# An antibody Fv against a TsaA-like domain

The binder covers a patch of a TsaA-like domain-containing protein where beta strands run beside exposed loops. This surface mixes acidic side chains with arginines, nonpolar residues and accessible backbone.

Target sequence: MSITMTPIGTVHGGRDAPEDDDWGRSRARIDLDPARFDAEALAGLDAFSHVEVIYVFDRVGDDQIVSGARHPRGNTAWPKVGIFAQRGKNRPNRIGVTVCDIVSVEGLSLEVQGLDAIDGTPVLYLKPVMAGFAPRGAHREPDWAREIMKNYW

Starting Fv: VH: QVQLLESGGKLVKPGGSLRLSCAASGFTFSKHSMIWIRQAPGKGLEWISYIYRFPGLAIYADSLMGRFTISRDNAKNSLYLQMNSLRTEDTAVYYCARAGKVRTKAGFTAYYFDHWGQGTLVTVSS VL: DIVMTQSPLSLPVTPGEPASISCRSSQSLLSSSGTRYLEWYLQKPGQSPQLLIYLGSNRASGVPDRFSGSGSGTDFTLKISRVEAEDAGVYYCMQHLRFPYTFGGGTKVEIK

Computed backbone of the complex, before any changes:
């Protein structure tokens, strides 16, 4: 069984090429497809401070997809971990998920900060960030996960 | 008071190019989306393009077939329409307009065209 | 594209009499939030268009109260309760719920 998704919009701005770090100041605009959505599709989103952007790493080729375990970023100082136990871009289905600051909403256009996607990236969906969907209880992660994120934002 | 003044309309030959300008004053230009509309002689109104207040997103009528480019310079309070590969059917008065904002009863912001310029005539004829 | 159909195309009116202009859309212009994405414009002879009614029924600044907009969904009406000589011109409806933005074909109001 295959599932087909049509992007709701596209990333404009930010970086032109994939890079590993320093995404915290990256400003980008997500433009919804004006042929698909009415004027109110983004209405009310500016009442939230943050949005979860779901997108596709469309420039990752099929031969780059990892189905097993790899060192995160190929760094042998970090343990080999399964592809679903890390956030490596060489993931099956190429789905990216990033929480961003909402800078502004106007019509069918949304400006965000902290999106780790490059110019031209297809966007699949947007979700407002609600505290009720945060982890319930204490949060923990291995040391390598904190280290890999040290310069990411 | 809000003022929009179009300029640059003139006679051009088919296949030629022309750049229209719209000078804005009396409001904070950088906070408003802007629109181009045209009206062929003796005909009705036709929406051409829309540009959001931040750079980058422009939406065009399909009838332009990629021949026109809308742009803005917020530092100069100016809106532009670059027209290429002009055809006789592009003969029209070209208007710029401003998108105003209003808060609806439901608490959302809605947009509408609240001010128009006086227009500039483009004639495309051999 | 949302098709906008106006009627009548021409409307001769005696000064002091009411006038009514119809605008029909091929799709509903009423959003789920209850907002009507329909404007009315007047283009007087030799002038650029000017806004009369925004979002279905709201009069623009400076527009006399003899003008009123009504309707919802796909059927909208502009009424002039007592036509004056200065009301002559072409009236256009426009939708902006969905791109491309589209205008009605116009209704020419003439003073007899």

None of these binders has been made or assayed, so structures and binding effects alike are predictions. HC and LC mark the binder's heavy and light chains, numbered sequentially rather than by an antibody scheme. Each candidate is built on, and compared with, the best design so far.

## CDR-L3 and the target's loop

Q: Could you say whether the binder is predicted to attach better after LC R98K?

A: No, it is predicted to attach less well. LC Arg98 forms a salt bridge with target Asp38 and hydrogen-bonds to the backbone of target Arg36. Lysine keeps the charge but lacks arginine's reach and forked hydrogen-bonding tip. That may matter, although the variant cannot be placed reliably enough to tell.

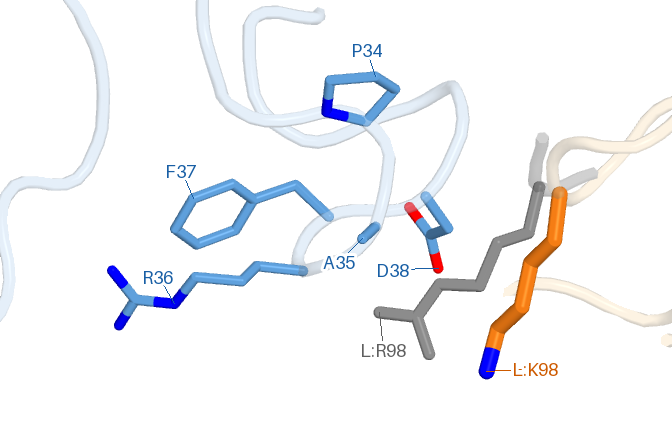
LC R98K is shown with the old side chain gray, the new one orange and target residues Pro34 to Asp38 blue. These views use one predicted model apiece and draw its polar contacts as dashes; some don't hold up in repeat predictions, and the text doesn't count them.

Q: Does LC R98P impair predicted binding?

A: Yes, modelled binding is impaired. Proline has no charge to offer target Asp38, and its ring could also distort CDR-L3. Both reasons are inferences, since the new arrangement is uncertain.

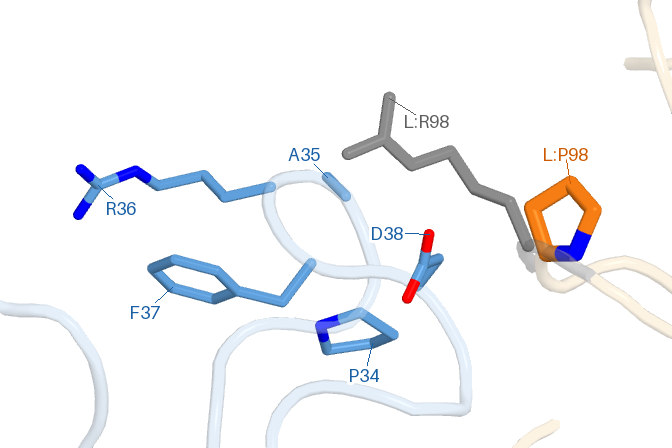
LC R98P is shown beside target Pro34 to Asp38.

Q: I'm curious: is LC L97V expected to leave the target more firmly bound?

A: No, less firmly, by prediction. LC Leu97 rests against target Asp38 and shares a backbone-to-backbone hydrogen bond with target Ala39. Valine is shorter and branches nearer the main chain, which might disturb either contact, but no dependable structure confirms this.

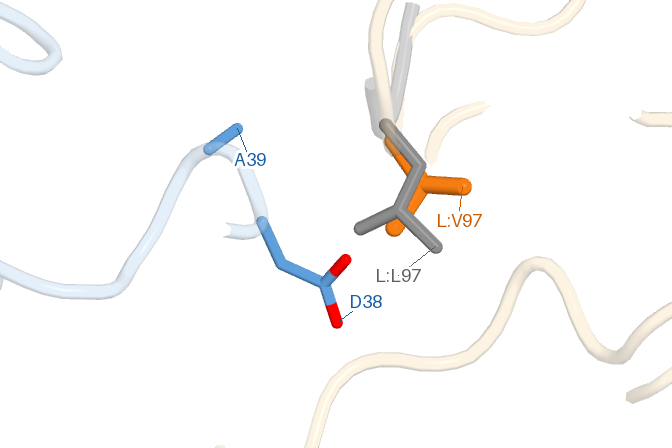
LC L97V is shown with target Asp38 and Ala39.

## CDR-H2 and the target's strands

Q: After HC Y52W, does the modelled binder attach better than before?

A: No, it attaches less well in the model. HC Tyr52 hydrogen-bonds to the backbone of target Leu108. Tryptophan is bulkier and has no hydroxyl, so it may be unable to keep that bond; its placement is unresolved. The starting Fv remains the best design so far.

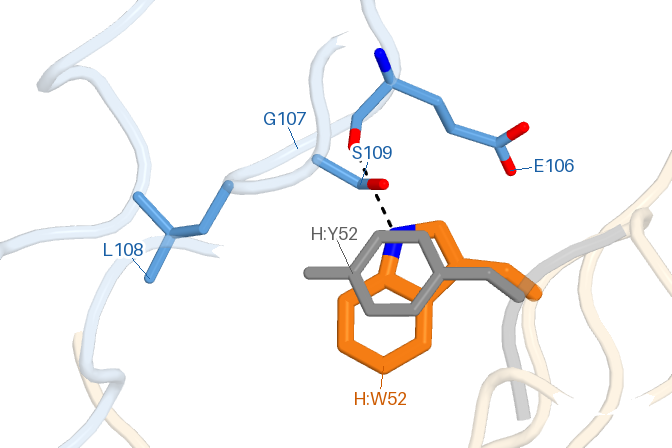
HC Y52W is shown with target Glu106 to Ser109.

Q: Does HC L57R impair computed binding?

A: No, it improves predicted binding. HC Leu57 simply lies against target Asp31. Arginine preserves that contact and adds a salt bridge to it, along with hydrogen bonds to target Ser109 and the backbones of target Leu32 and Leu108. A long, positive hydrogen-bond donor appears to suit this oxygen-rich spot better than a hydrocarbon. The swap is carried forward.

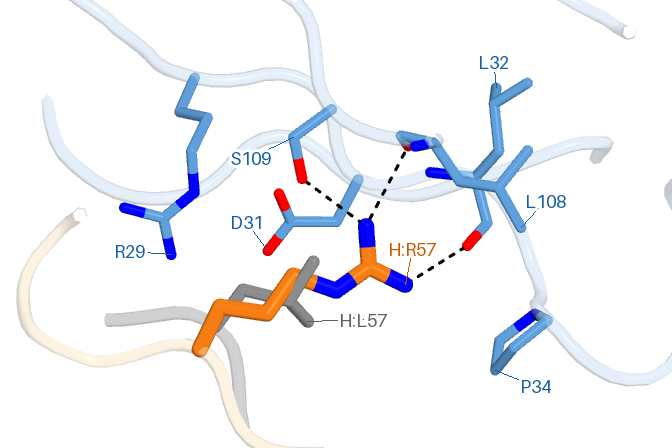
HC L57R is shown with target Asp31, Leu32, Leu108 and Ser109.

Q: Would you expect HC F54K to hold the target more firmly than the best design so far does?

A: Yes, the predicted hold is firmer. HC Phe54 now contacts target Arg29, Glu106 and Ser109, whereas lysine only grazes Glu106. Next door, the backbone of HC Arg53 gains a hydrogen bond to target Glu106, while LC Ser31 stops packing against target Glu40. The lysine's own contacts hardly explain the gain, which may come from the new backbone bond or from added positive charge near an acid. The swap is kept.

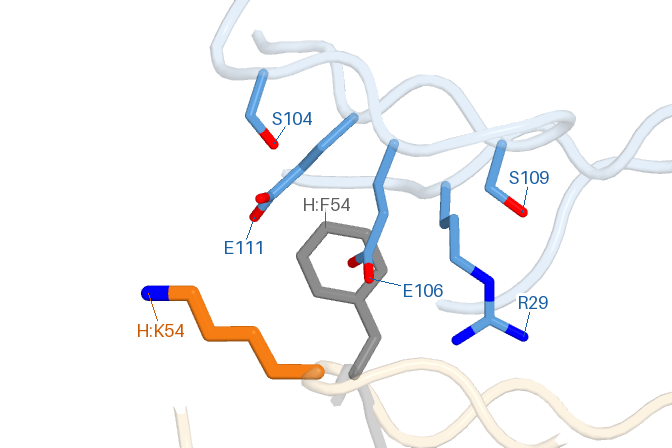
HC F54K is shown with target Arg29, Glu106 and Ser109.

## Around target Asp31, Pro34 and Asp38

Q: Could you say whether LC F99L makes for better predicted attachment?

A: No, predicted attachment is poorer. At this CDR-L3 position, phenylalanine and leucine both touch target Pro34. With leucine, however, HC Ile59 loses its contact with that proline and LC Arg98 loses its salt bridge to target Asp38. New contacts from LC Arg98 to target Ala35 and Asp38, and from HC Tyr52 to target Ser109, apparently do not compensate. The aromatic ring may help seat its neighbours.

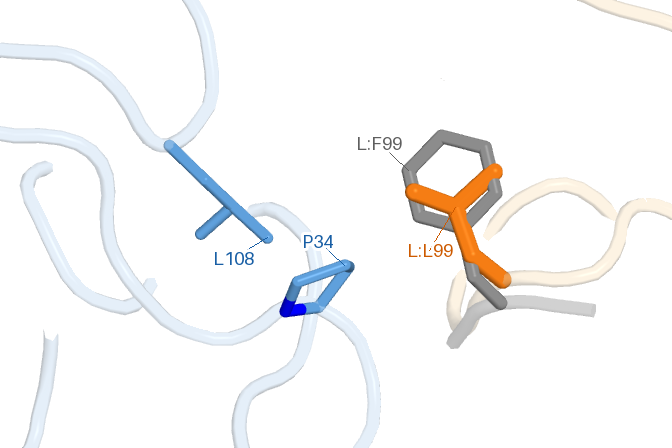
LC F99L is shown with target Pro34 and Leu108.

Q: Does HC R57H impair binding in the model?

A: Yes, computed binding is impaired. In CDR-H2, histidine lies against target Arg29, Asp31 and Ser109 and hydrogen-bonds to Asp31 and Ser109. It gives up arginine's salt bridge and the bonds to the backbones of target Leu32 and Leu108, and HC Tyr52 loses touch with target Gly107. Histidine is probably too short and too rarely charged to substitute.

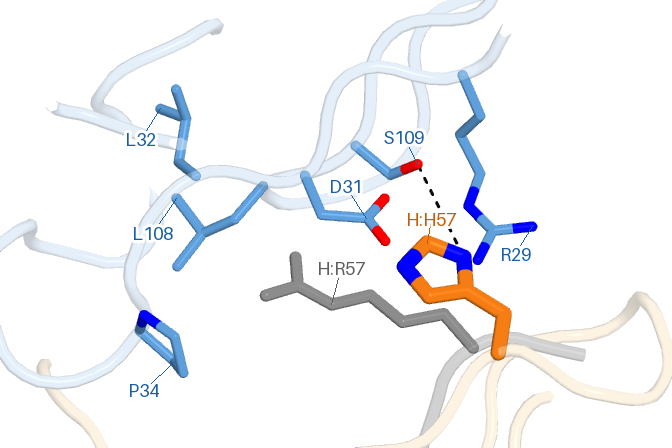
HC R57H is shown with target Arg29, Asp31, Leu32, Leu108 and Ser109.

Q: I wonder, does LC R98N leave the target more firmly bound in the prediction?

A: No, the predicted hold is far less firm. Asparagine is short and neutral, so it cannot reproduce arginine's salt bridge from CDR-L3 to target Asp38 and may not reach the backbone of target Arg36. Without a trustworthy structure, the size of the drop goes unexplained. LC Arg98 stays.

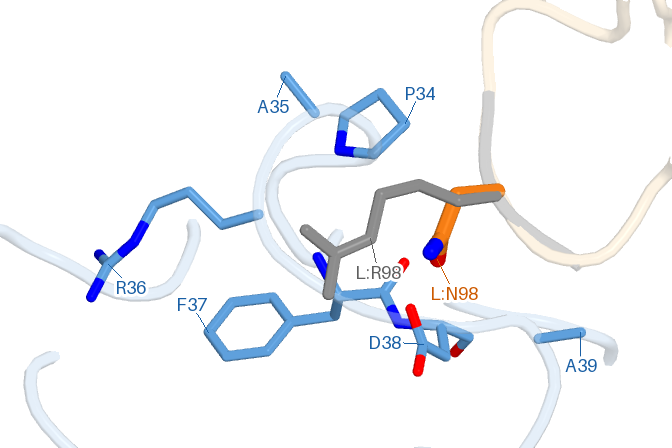
LC R98N is laid onto the earlier design's pose, beside target Pro34 to Ala39.

## The heavy chain around target Glu106

Q: After HC R53K, is the binder expected to attach better?

A: No, it is expected to attach about as before. In CDR-H2, lysine retains arginine's packing and backbone hydrogen bond with target Glu106 but loses the salt bridge. That ion pair seems to contribute little. The swap is not adopted.

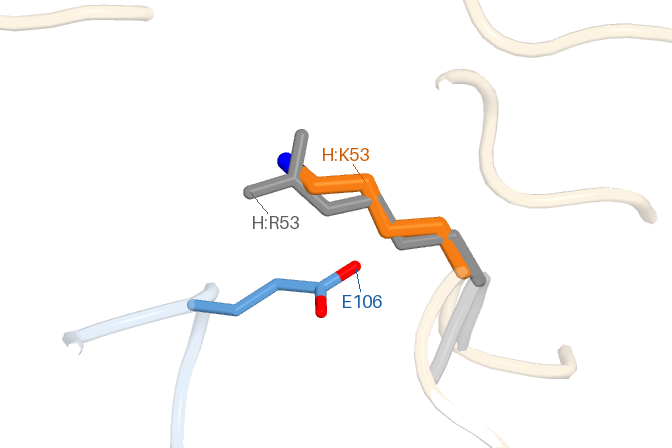
HC R53K is shown with target Glu106.

Q: Is HC S33D predicted to impair binding?

A: Yes, predicted binding suffers. HC Ser33, in CDR-H1, hydrogen-bonds to target Glu106. Aspartate instead sets a negative charge close to that glutamate, and the backbone bond from HC Arg53 to it disappears. Repulsion is the likely cause, and serine is retained.

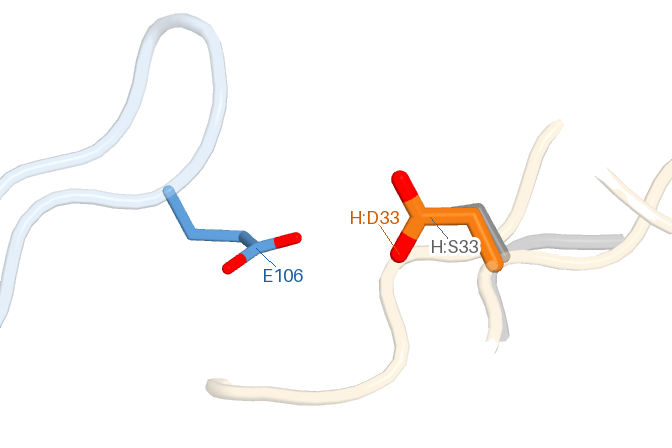
HC S33D is shown with target Glu106.

Q: I'd appreciate your insight: does HC P55L leave the modelled target more firmly bound?

A: Yes, more firmly in the model. HC Pro55, in CDR-H2, touches only target Arg29. Leucine nestles against target Arg29, Glu106, Ser109, Leu110 and Glu111, and its backbone hydrogen-bonds to Arg29 and Glu106. Further packing appears between HC Lys54 and target Ser104, HC Arg57 and target Arg29, and LC Arg98 and target Ala35, although HC Ser33 loses its bond to target Glu106.

Replacing proline frees a backbone NH and relaxes the main chain, while leucine offers more nonpolar surface. Together these plausibly let the loop settle onto the strands. The swap joins HC F54K/L57R.

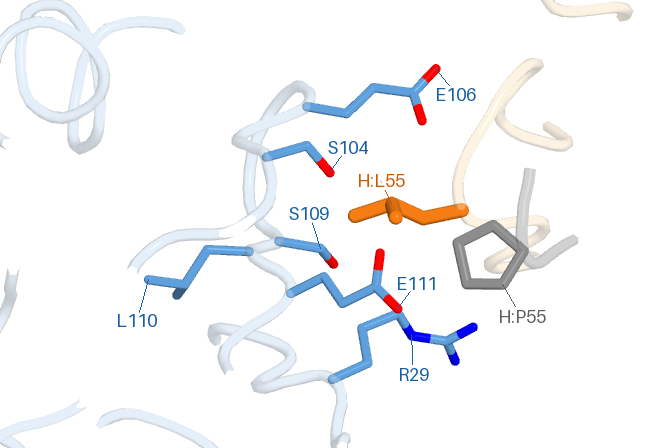
HC P55L is shown with target Arg29, Glu106 and Ser109 to Glu111.

## CDR-L1 and target Glu40

Q: Could you say whether computed attachment is better after LC S32A?

A: No, it is computed to be about as before. Serine and alanine both merely brush target Glu40, so the hydroxyl seems dispensable here. The hydrogen bonds to that glutamate come from LC Ser31, Ser33 and Tyr37. The design keeps LC Ser32.

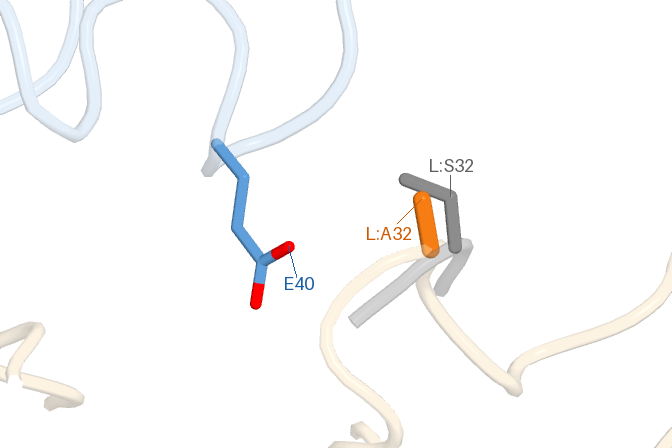
LC S32A is shown with target Glu40.

## Charged side chains of CDR-H2

Q: With HC Leu55 now in place, does HC R53K impair predicted binding?

A: No; predicted binding is left intact. In this setting, HC Arg53 meets target Glu106 only through a backbone hydrogen bond. Lysine keeps that bond and adds a salt bridge. Neither losing this ion pair earlier nor gaining it now makes a clear difference, perhaps because the cost of shedding water offsets the attraction. Arginine stays.

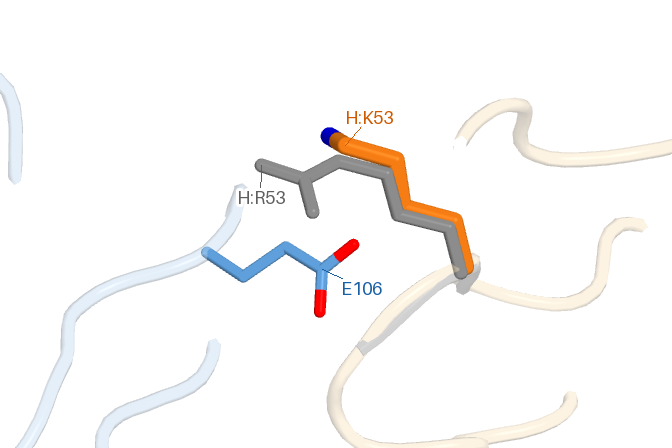
HC R53K is shown beside target Glu106.

Q: I'm curious: is the target predicted to be held more firmly after HC R57K?

A: No, less firmly, according to the prediction. Lysine still rests on target Arg29 and Asp31, but loses the salt bridge to Asp31 and the hydrogen bonds to target Leu32, Leu108 and Ser109. HC Leu55 also parts from target Leu110. HC Ser33 and Arg53 regain contacts with target Glu106, apparently without making up the loss. This site seems to need arginine's spread of hydrogen-bond donors as well as its charge, and the swap is dropped.

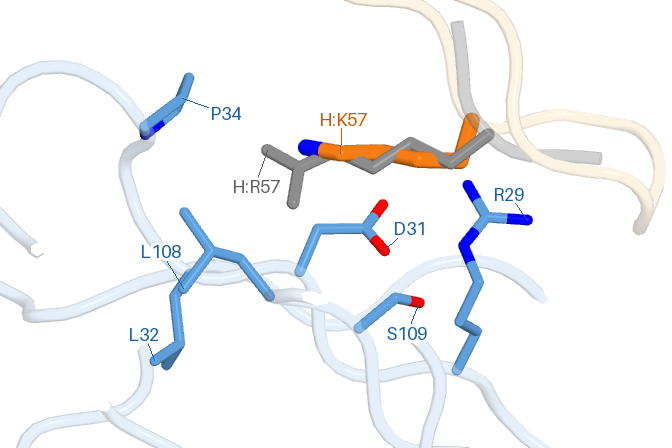
HC R57K is shown with target Arg29, Asp31, Leu32, Leu108 and Ser109.

## The whole interface

The best design overall carries HC F54K/P55L/L57R. It is predicted to bind far better than the starting Fv, with moderate confidence in its modelled interface.

Final Fv: VH: QVQLLESGGKLVKPGGSLRLSCAASGFTFSKHSMIWIRQAPGKGLEWISYIYRKLGRAIYADSLMGRFTISRDNAKNSLYLQMNSLRTEDTAVYYCARAGKVRTKAGFTAYYFDHWGQGTLVTVSS VL: DIVMTQSPLSLPVTPGEPASISCRSSQSLLSSSGTRYLEWYLQKPGQSPQLLIYLGSNRASGVPDRFSGSGSGTDFTLKISRVEAEDAGVYYCMQHLRFPYTFGGGTKVEIK

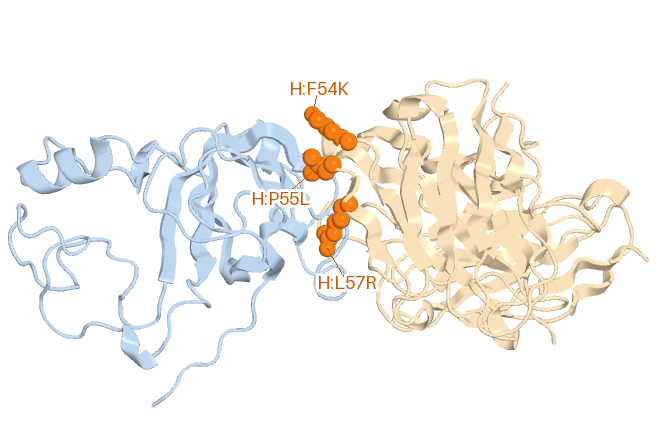
The final complex is shown with the target pale blue, the binder pale orange and the HC F54K/P55L/L57R side chains as orange spheres.

On the target's strands, the predictions favor a closely seated CDR-H2. They prefer arginine at HC 57 to link target Asp31, Ser109 and nearby backbone, leucine at HC 55 for broad packing and backbone bonding, and tyrosine at HC 52 to reach the backbone of target Leu108. Lysine is favored over phenylalanine at HC 54, while HC 53 accepts arginine or lysine.

On the target's loop, they favor keeping LC Arg98 for target Asp38, LC Leu97 beside it, and aromatic LC Phe99 against target Pro34. The hydroxyl-bearing LC Ser31, Ser33 and Tyr37 engage target Glu40, though no swap tests them; LC 32 tolerates serine or alanine.

The predictions argue against an acid at HC 33 next to target Glu106, tryptophan at HC 52, and the smaller side chains tried at LC 97 and LC 99. They also disfavor every tested alternative to arginine at HC 57 and LC 98, even lysine with its matching charge.